How can a binder hold a surface where greasy side chains lie among lysines, aspartates, a histidine and exposed backbone? It has to cover the nonpolar parts without leaving buried polar groups short of partners. That was the problem posed to a nanobody by this site on a SnoaL-like domain-containing protein from Bradyrhizobium.

Target sequence: MSEQITDRAAAGRFVETWCANWRKVDIDAVVSHFAENAEMRSPLALKLTESPVVAGAENIRAYWQKAYGHIDSADLKILNWSWDDTIARLTVWWQLGDARASEFMDFDGAGRVVRSEAFYGK

Starting nanobody: EVQLLESGGGEVQPGGSLRLSCAASGFTLDDAYMSWYRQAPGKQREWVSTIMVLGIIFYAESVKGRFTISRDNAKNTLYLQMSSLRAEDTAVYYCATFDPRKVSTTKGNFIDYWGQGTLVTVKP

Here is the predicted structure of the unmutated complex.
Amino acid sequence: MSEQITDRAAAGRFVETWCANWRKVDIDAVVSHFAENAEMRSPLALKLTESPVVAGAENIRAYWQKAYGHIDSADLKILNWSWDDTIARLTVWWQLGDARASEFMDFDGAGRVVRSEAFYGK
Amino acid sequence: EVQLLESGGGEVQPGGSLRLSCAASGFTLDDAYMSWYRQAPGKQREWVSTIMVLGIIFYAESVKGRFTISRDNAKNTLYLQMSSLRAEDTAVYYCATFDPRKVSTTKGNFIDYWGQGTLVTVKP
């Protein structure tokens, strides 16, 4: 399902797809890019599940369904992004309404997200 | 014991404004996930708006630009400011939340607590 992320152009295509899926709040499509054993770290997860880490793609799906499953669209804007091919890391700066955040995603050799961390500011 | 109590409903002319309140007790609204829903006569309950931590706010398309969700943490109260009201906004409005300590179910069963509702009637 996932494209290998071998250069900046491939990373850009991933960012475009990721943004489009989140704009539709298509949780299944977003999770389809995650490795089965992926881990996600988020301050929001701490507030909603009492742990800042959600381990496993199915647990990530459940968390996102709980938080966003009733919402039919999101005004997500990508402010900027960067790709580091040495460590296979994508960093995205995004805005959702008035909230701004940064997030990195680490990829395996099959182009699946194995780890992500989100950072929210005040 | 979590309780949610809506108020502020009433009759209003088209184009008018109302502010709904939802007083919460048994938990602190600080950083809580809070939503408004509504149910028109003969219709299924529909989502209106959600406020989350960090100022993350969502609105249903039908109310964008007309409704504003907010909360006052000192008063432990959620608000829905409604303006430019239309006949289609006539409904019972409910505030809602989930308990972060409970296991989330899949598919549409994540709200654990509902208020009893407050009726908004927009005259024809």

All structures and effects came from comparing computed models of the complex, not from measurement. Numbering runs sequentially along each chain, not by an antibody scheme, and residues belong to the binder unless marked as the target's.

In the starting design, the first baseline, CDR2 laid M52, V53, L54, I56 and F58 across a patch including target L44, Y68, L96 and Y120. Y33, W47 and T50 hydrogen-bonded to target H70, while CDR3 rested against target K66.

Trial 1, F58L+S104T+F110I: predicted binding improved over the baseline. In CDR2, L58 kept the phenylalanine's contacts with target Y68, I71, A74 and L96. In CDR3, T104 and I110 gave up their predecessors' packing on target K66, and I110 also let go of target H70. Elsewhere, G55 gained a backbone hydrogen bond with target A99, and M52 and L54 added packing, though T50 lost its hydrogen bond. No single mutation could be credited, and all three were carried forward.

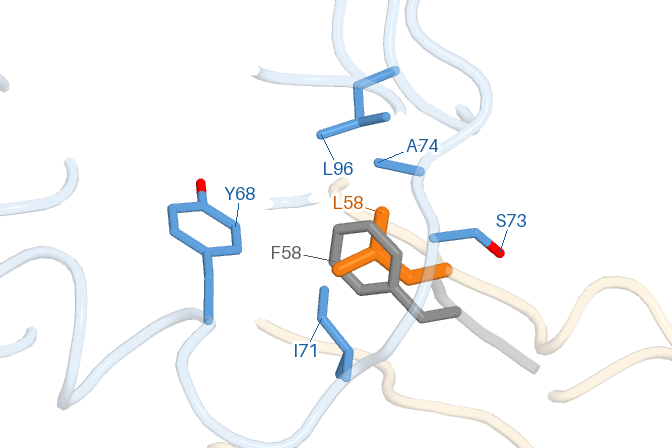
F58L beside target Y68, I71, A74 and L96, with the old side chain gray, the new one orange and target residues blue. Only one of the repeated predictions is pictured each time, with dashes for its possible hydrogen bonds; some don't hold up in repeat predictions, and the text doesn't count them.

In trial 2, T50Y+G55Y+T105D, when placed in the baseline, shifted predicted binding unfavorably. Y50 pressed against target H70 and I71 and bonded to the backbone of target A67, a bond that Y33 lost. Y55 exchanged glycine's backbone bonds with target D98 and A99 for packing on target A99 and K122, possibly a poor trade. Position 105 made no lasting contact either way.

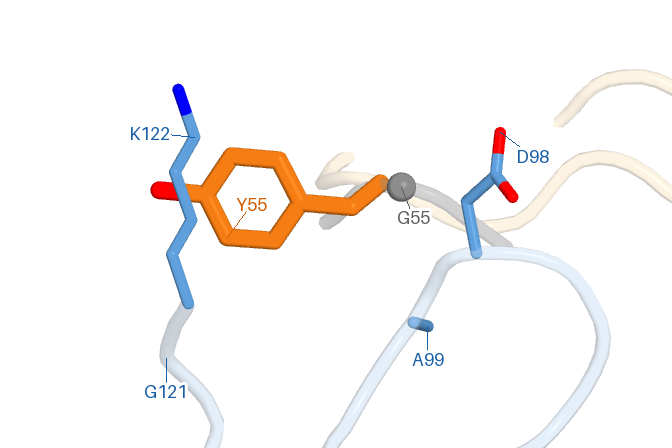
G55Y with target D98, A99, G121 and K122.

Trial 3, T50N — predicted call: far worse. T50 had only grazed target H70 and I71, yet the variant could not be placed reliably on the target. Such light contacts did not explain the loss; perhaps threonine's branched shape supported the binder's own strand.

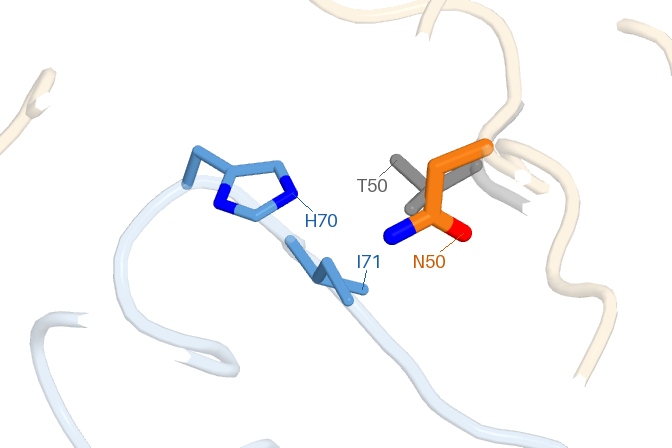
T50N next to target H70 and I71.

Trial 4, I57A: modelled binding improved over the baseline. This CDR2 isoleucine had merely brushed target L96, G97 and D98, whereas the alanine's backbone hydrogen-bonded to target D98. The binder shifted, restoring the bond from T50 to target H70 while losing those from Y33 to that histidine and from G55 to target A99. Trimming the side chain may have let the backbones meet in a better arrangement. I57A joined the baseline.

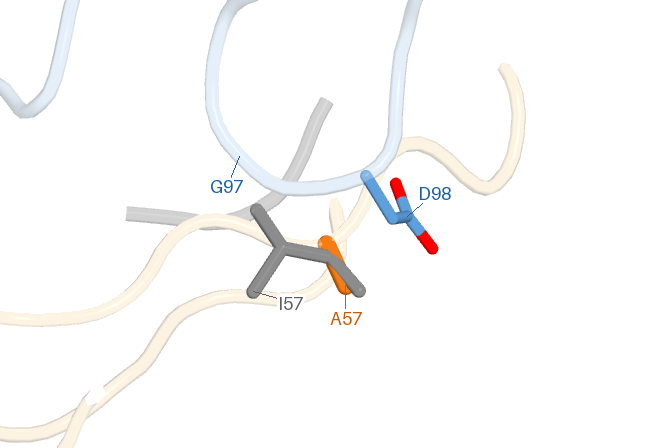
I57A alongside target G97 and D98.

In trial 5, I110F, when placed in the baseline, shifted predicted binding very unfavorably. I110 had by now settled against target H70, and restoring phenylalanine left no dependable binding geometry. Since the starting design had accommodated F110, its effect probably depended on the mutations made around it.

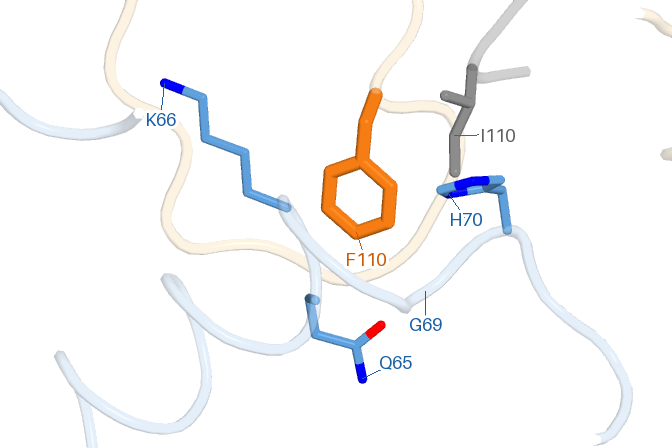
I110F with target Q65, K66, G69 and H70.

Trial 6, T104Y — predicted call: far worse. T104 had lain at the edge of target Q65, and the variant gave no trustworthy complex. Serine and threonine had both fitted here, suggesting that a large ring crowded the interface or reshaped CDR3.

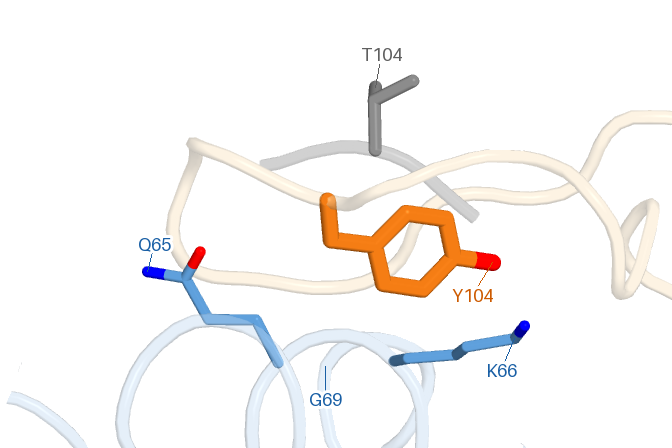
T104Y near target Q65, K66 and G69.

Trial 7, R101D: computed binding deteriorated sharply versus the baseline. In CDR3, R101 had leaned on target L48 and hydrogen-bonded through its backbone to target K66. Aspartate kept neither contact, the binder moved, and P100 also left target L48. Arginine's long hydrocarbon stem can cover a leucine, which a short carboxylate side chain presumably could not do.

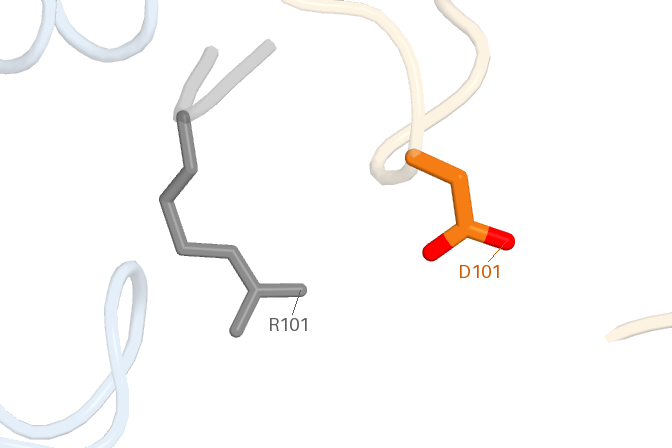
R101D, with the old binder laid onto the new pose and no target residue near enough to draw.

In trial 8, T50H, introduced into the baseline, moved predicted binding strongly for the worse. T50 now both touched and hydrogen-bonded to target H70, and with histidine no convincing placement emerged. Like asparagine, histidine can form hydrogen bonds, so polarity alone seemed insufficient without threonine's compact shape.

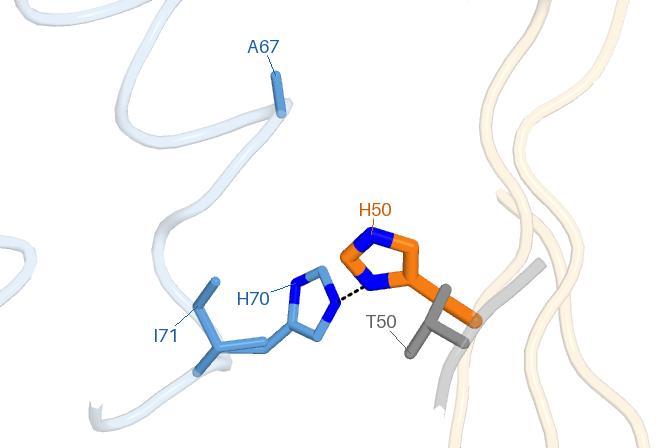
T50H among target A67, H70 and I71.

Trial 9, T50L+V53L+A57R — predicted call: worse. L50 still touched target H70 but could not hydrogen-bond to it. L53 added target L48 to valine's contact with target K47. R57 formed a salt bridge with target D98 but lost the backbone-to-backbone bond with it. The lost hydrogen bonds may have outweighed the gains, although the mutations' effects could not be separated.

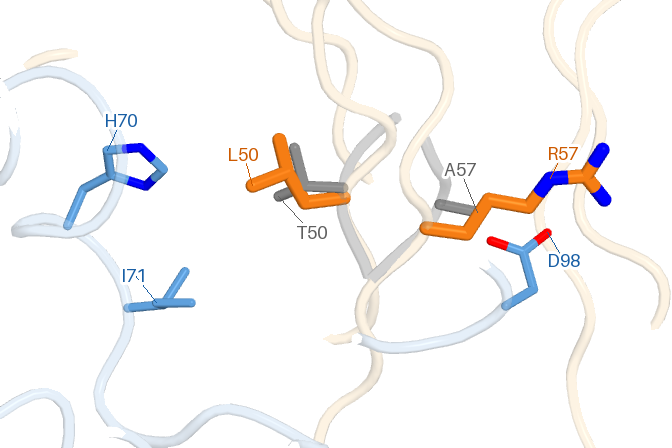
A57R and T50L with target H70, I71 and D98.

Trial 10, L58K: expected binding fell far below the baseline. L58 had nestled against target Y68 and L96, and the lysine variant found no reliable fit. This patch had accepted both phenylalanine and leucine, so the likely cost was burying a charge among nonpolar groups.

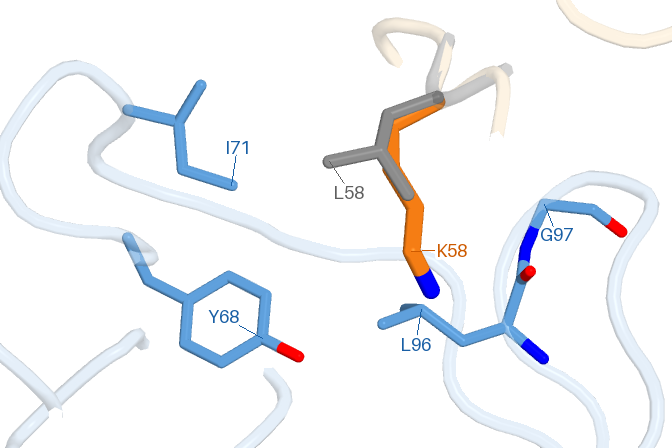
L58K laid onto the earlier design's pose, with target Y68, I71, L96 and G97.

In trial 11, V53S, when placed in the baseline, shifted modelled binding very unfavorably. Valine had rested on target K47; with serine, the binder's position was uncertain. A lysine is hydrocarbon for most of its length, and a small hydroxyl side chain was probably a poor cover for it.

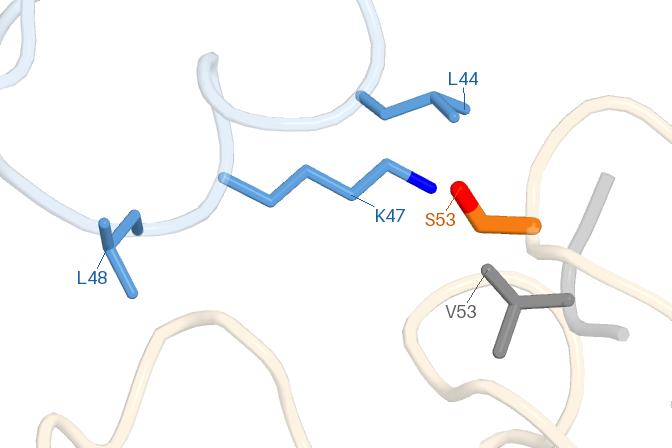
V53S beside target L44, K47 and L48.

Trial 12, L54H+R101L+T104D — predicted call: far worse. L54 had covered target P43, L44 and K47, R101 had engaged target L48 and K66, and T104 had skimmed target Q65. No credible complex remained to examine. A polar ring at the greasy position 54 was one plausible cause, but either CDR3 mutation could have contributed.

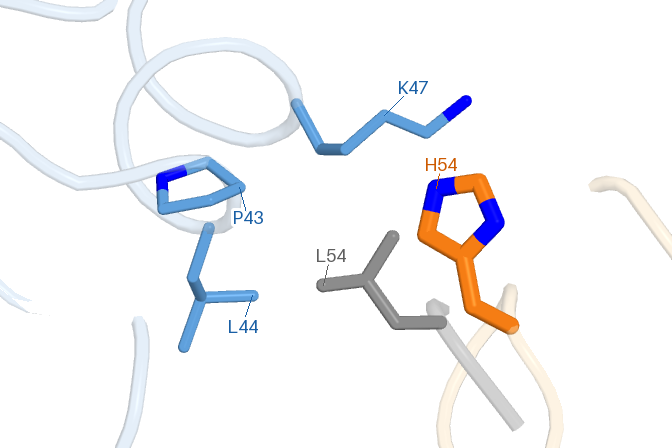
L54H laid onto the earlier design's pose, with target P43, L44 and K47.

Trial 13, M52F+F98Q+K107N: predicted binding deteriorated greatly versus the baseline. Flexible M52 had fitted against target L44 and Y68, F98 had met target H70, and K107 had scarcely reached target Q65 and G69. The variant had no well-defined placement. A rigid ring at 52 or the missing ring at 98 might have been responsible, but neither was tested alone.

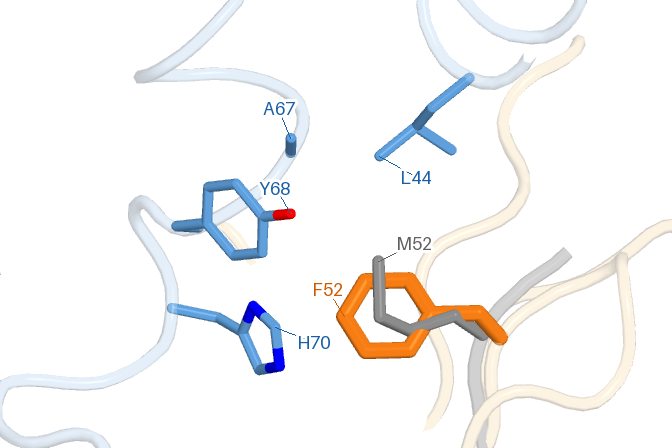
M52F superimposed on the earlier design's pose, with target L44, A67, Y68 and H70.

In trial 14, P100E, set into the baseline, shifted computed binding steeply downward. P100 in CDR3 had sat against target L48, and the variant could not be positioned with confidence. Glutamate may have both loosened the loop and brought a charge up to a nonpolar surface.

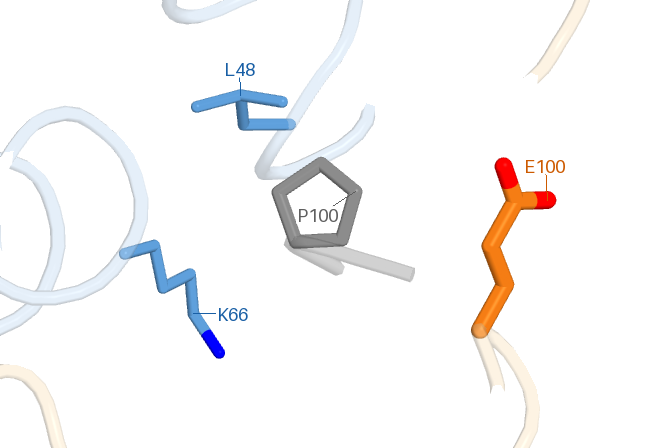
P100E superimposed on the earlier design's pose, with target L48 and K66.

Trial 15, G108K — predicted call: better. Neither glycine nor lysine made a persistent contact with the target, but nearby V103 gained packing on target Q65, and T105 on target A62. The benefit was apparently indirect: replacing a flexible glycine may have steadied CDR3 against the target's helix. G108K was carried forward.

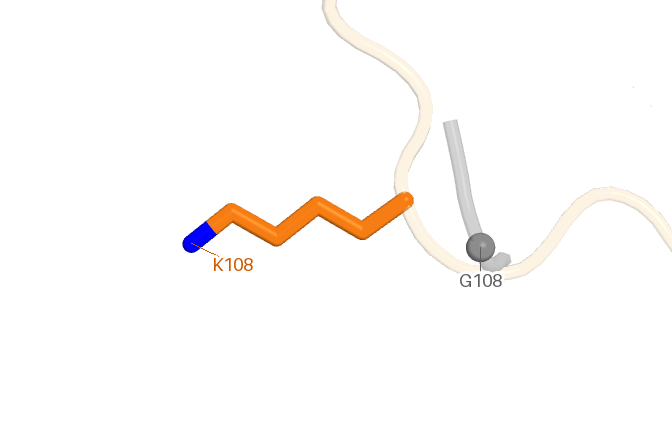
G108K, with the old binder laid onto the new pose and no target residue within drawing range.

Trial 16, P100L: predicted binding deteriorated sharply versus the baseline. Leucine kept the contact with target L48 and added a backbone hydrogen bond to target K66. However, R101 left target L48, L58 traded target Y68 for target I71, and A57 lost its backbone pairing with target D98. As both glutamate and leucine fared badly, proline's constraint on the loop probably mattered more than its greasiness.

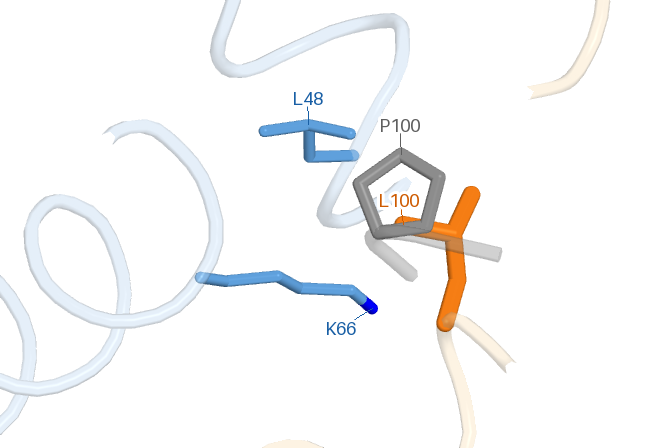
P100L with target L48 and K66.

The best design overall was that of trial 15, carrying I57A+L58's parent change F58L, together with S104T+G108K+F110I. Its predicted binding was far better than that of the start, although its modelled interface was only moderately confident.

Final nanobody: EVQLLESGGGEVQPGGSLRLSCAASGFTLDDAYMSWYRQAPGKQREWVSTIMVLGIALYAESVKGRFTISRDNAKNTLYLQMSSLRAEDTAVYYCATFDPRKVTTTKKNIIDYWGQGTLVTVKP

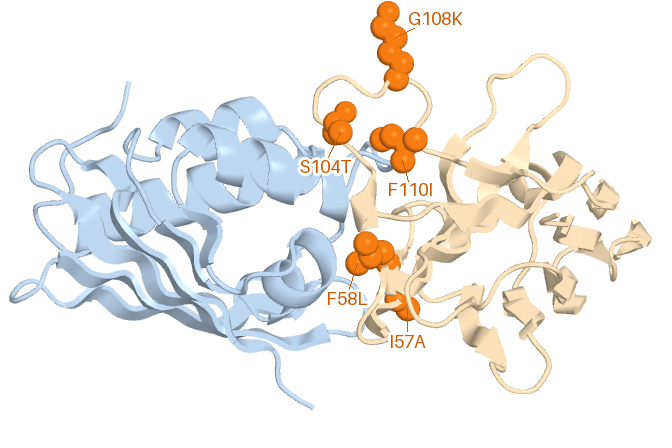
The whole final complex, with the target pale blue, the binder pale orange and side chains that differ from the start as orange spheres.

The predictions favored a binder whose CDR2 supplied a nonpolar face: M52, V53 and L54 over the region of target L44 and K47, I56 on target A99 and Y120, and L58 on target Y68 and L96. Beside that face they favored compact residues making well-placed hydrogen bonds, with threonine at 50 for target H70 and alanine at 57 for backbone pairing with target D98. Y33, F98 and I110 completed the packing around target H70.

In CDR3, they favored proline at 100 and a long arginine at 101 against target L48, a small residue at 104, and lysine over glycine at 108. They argued against replacing T50 or P100, putting serine at 53, lysine at 58 or aspartate at 101, and adding aromatic bulk at 104 or 110. New side-chain contacts were not favored in variants that gave up backbone pairing with the target near D98.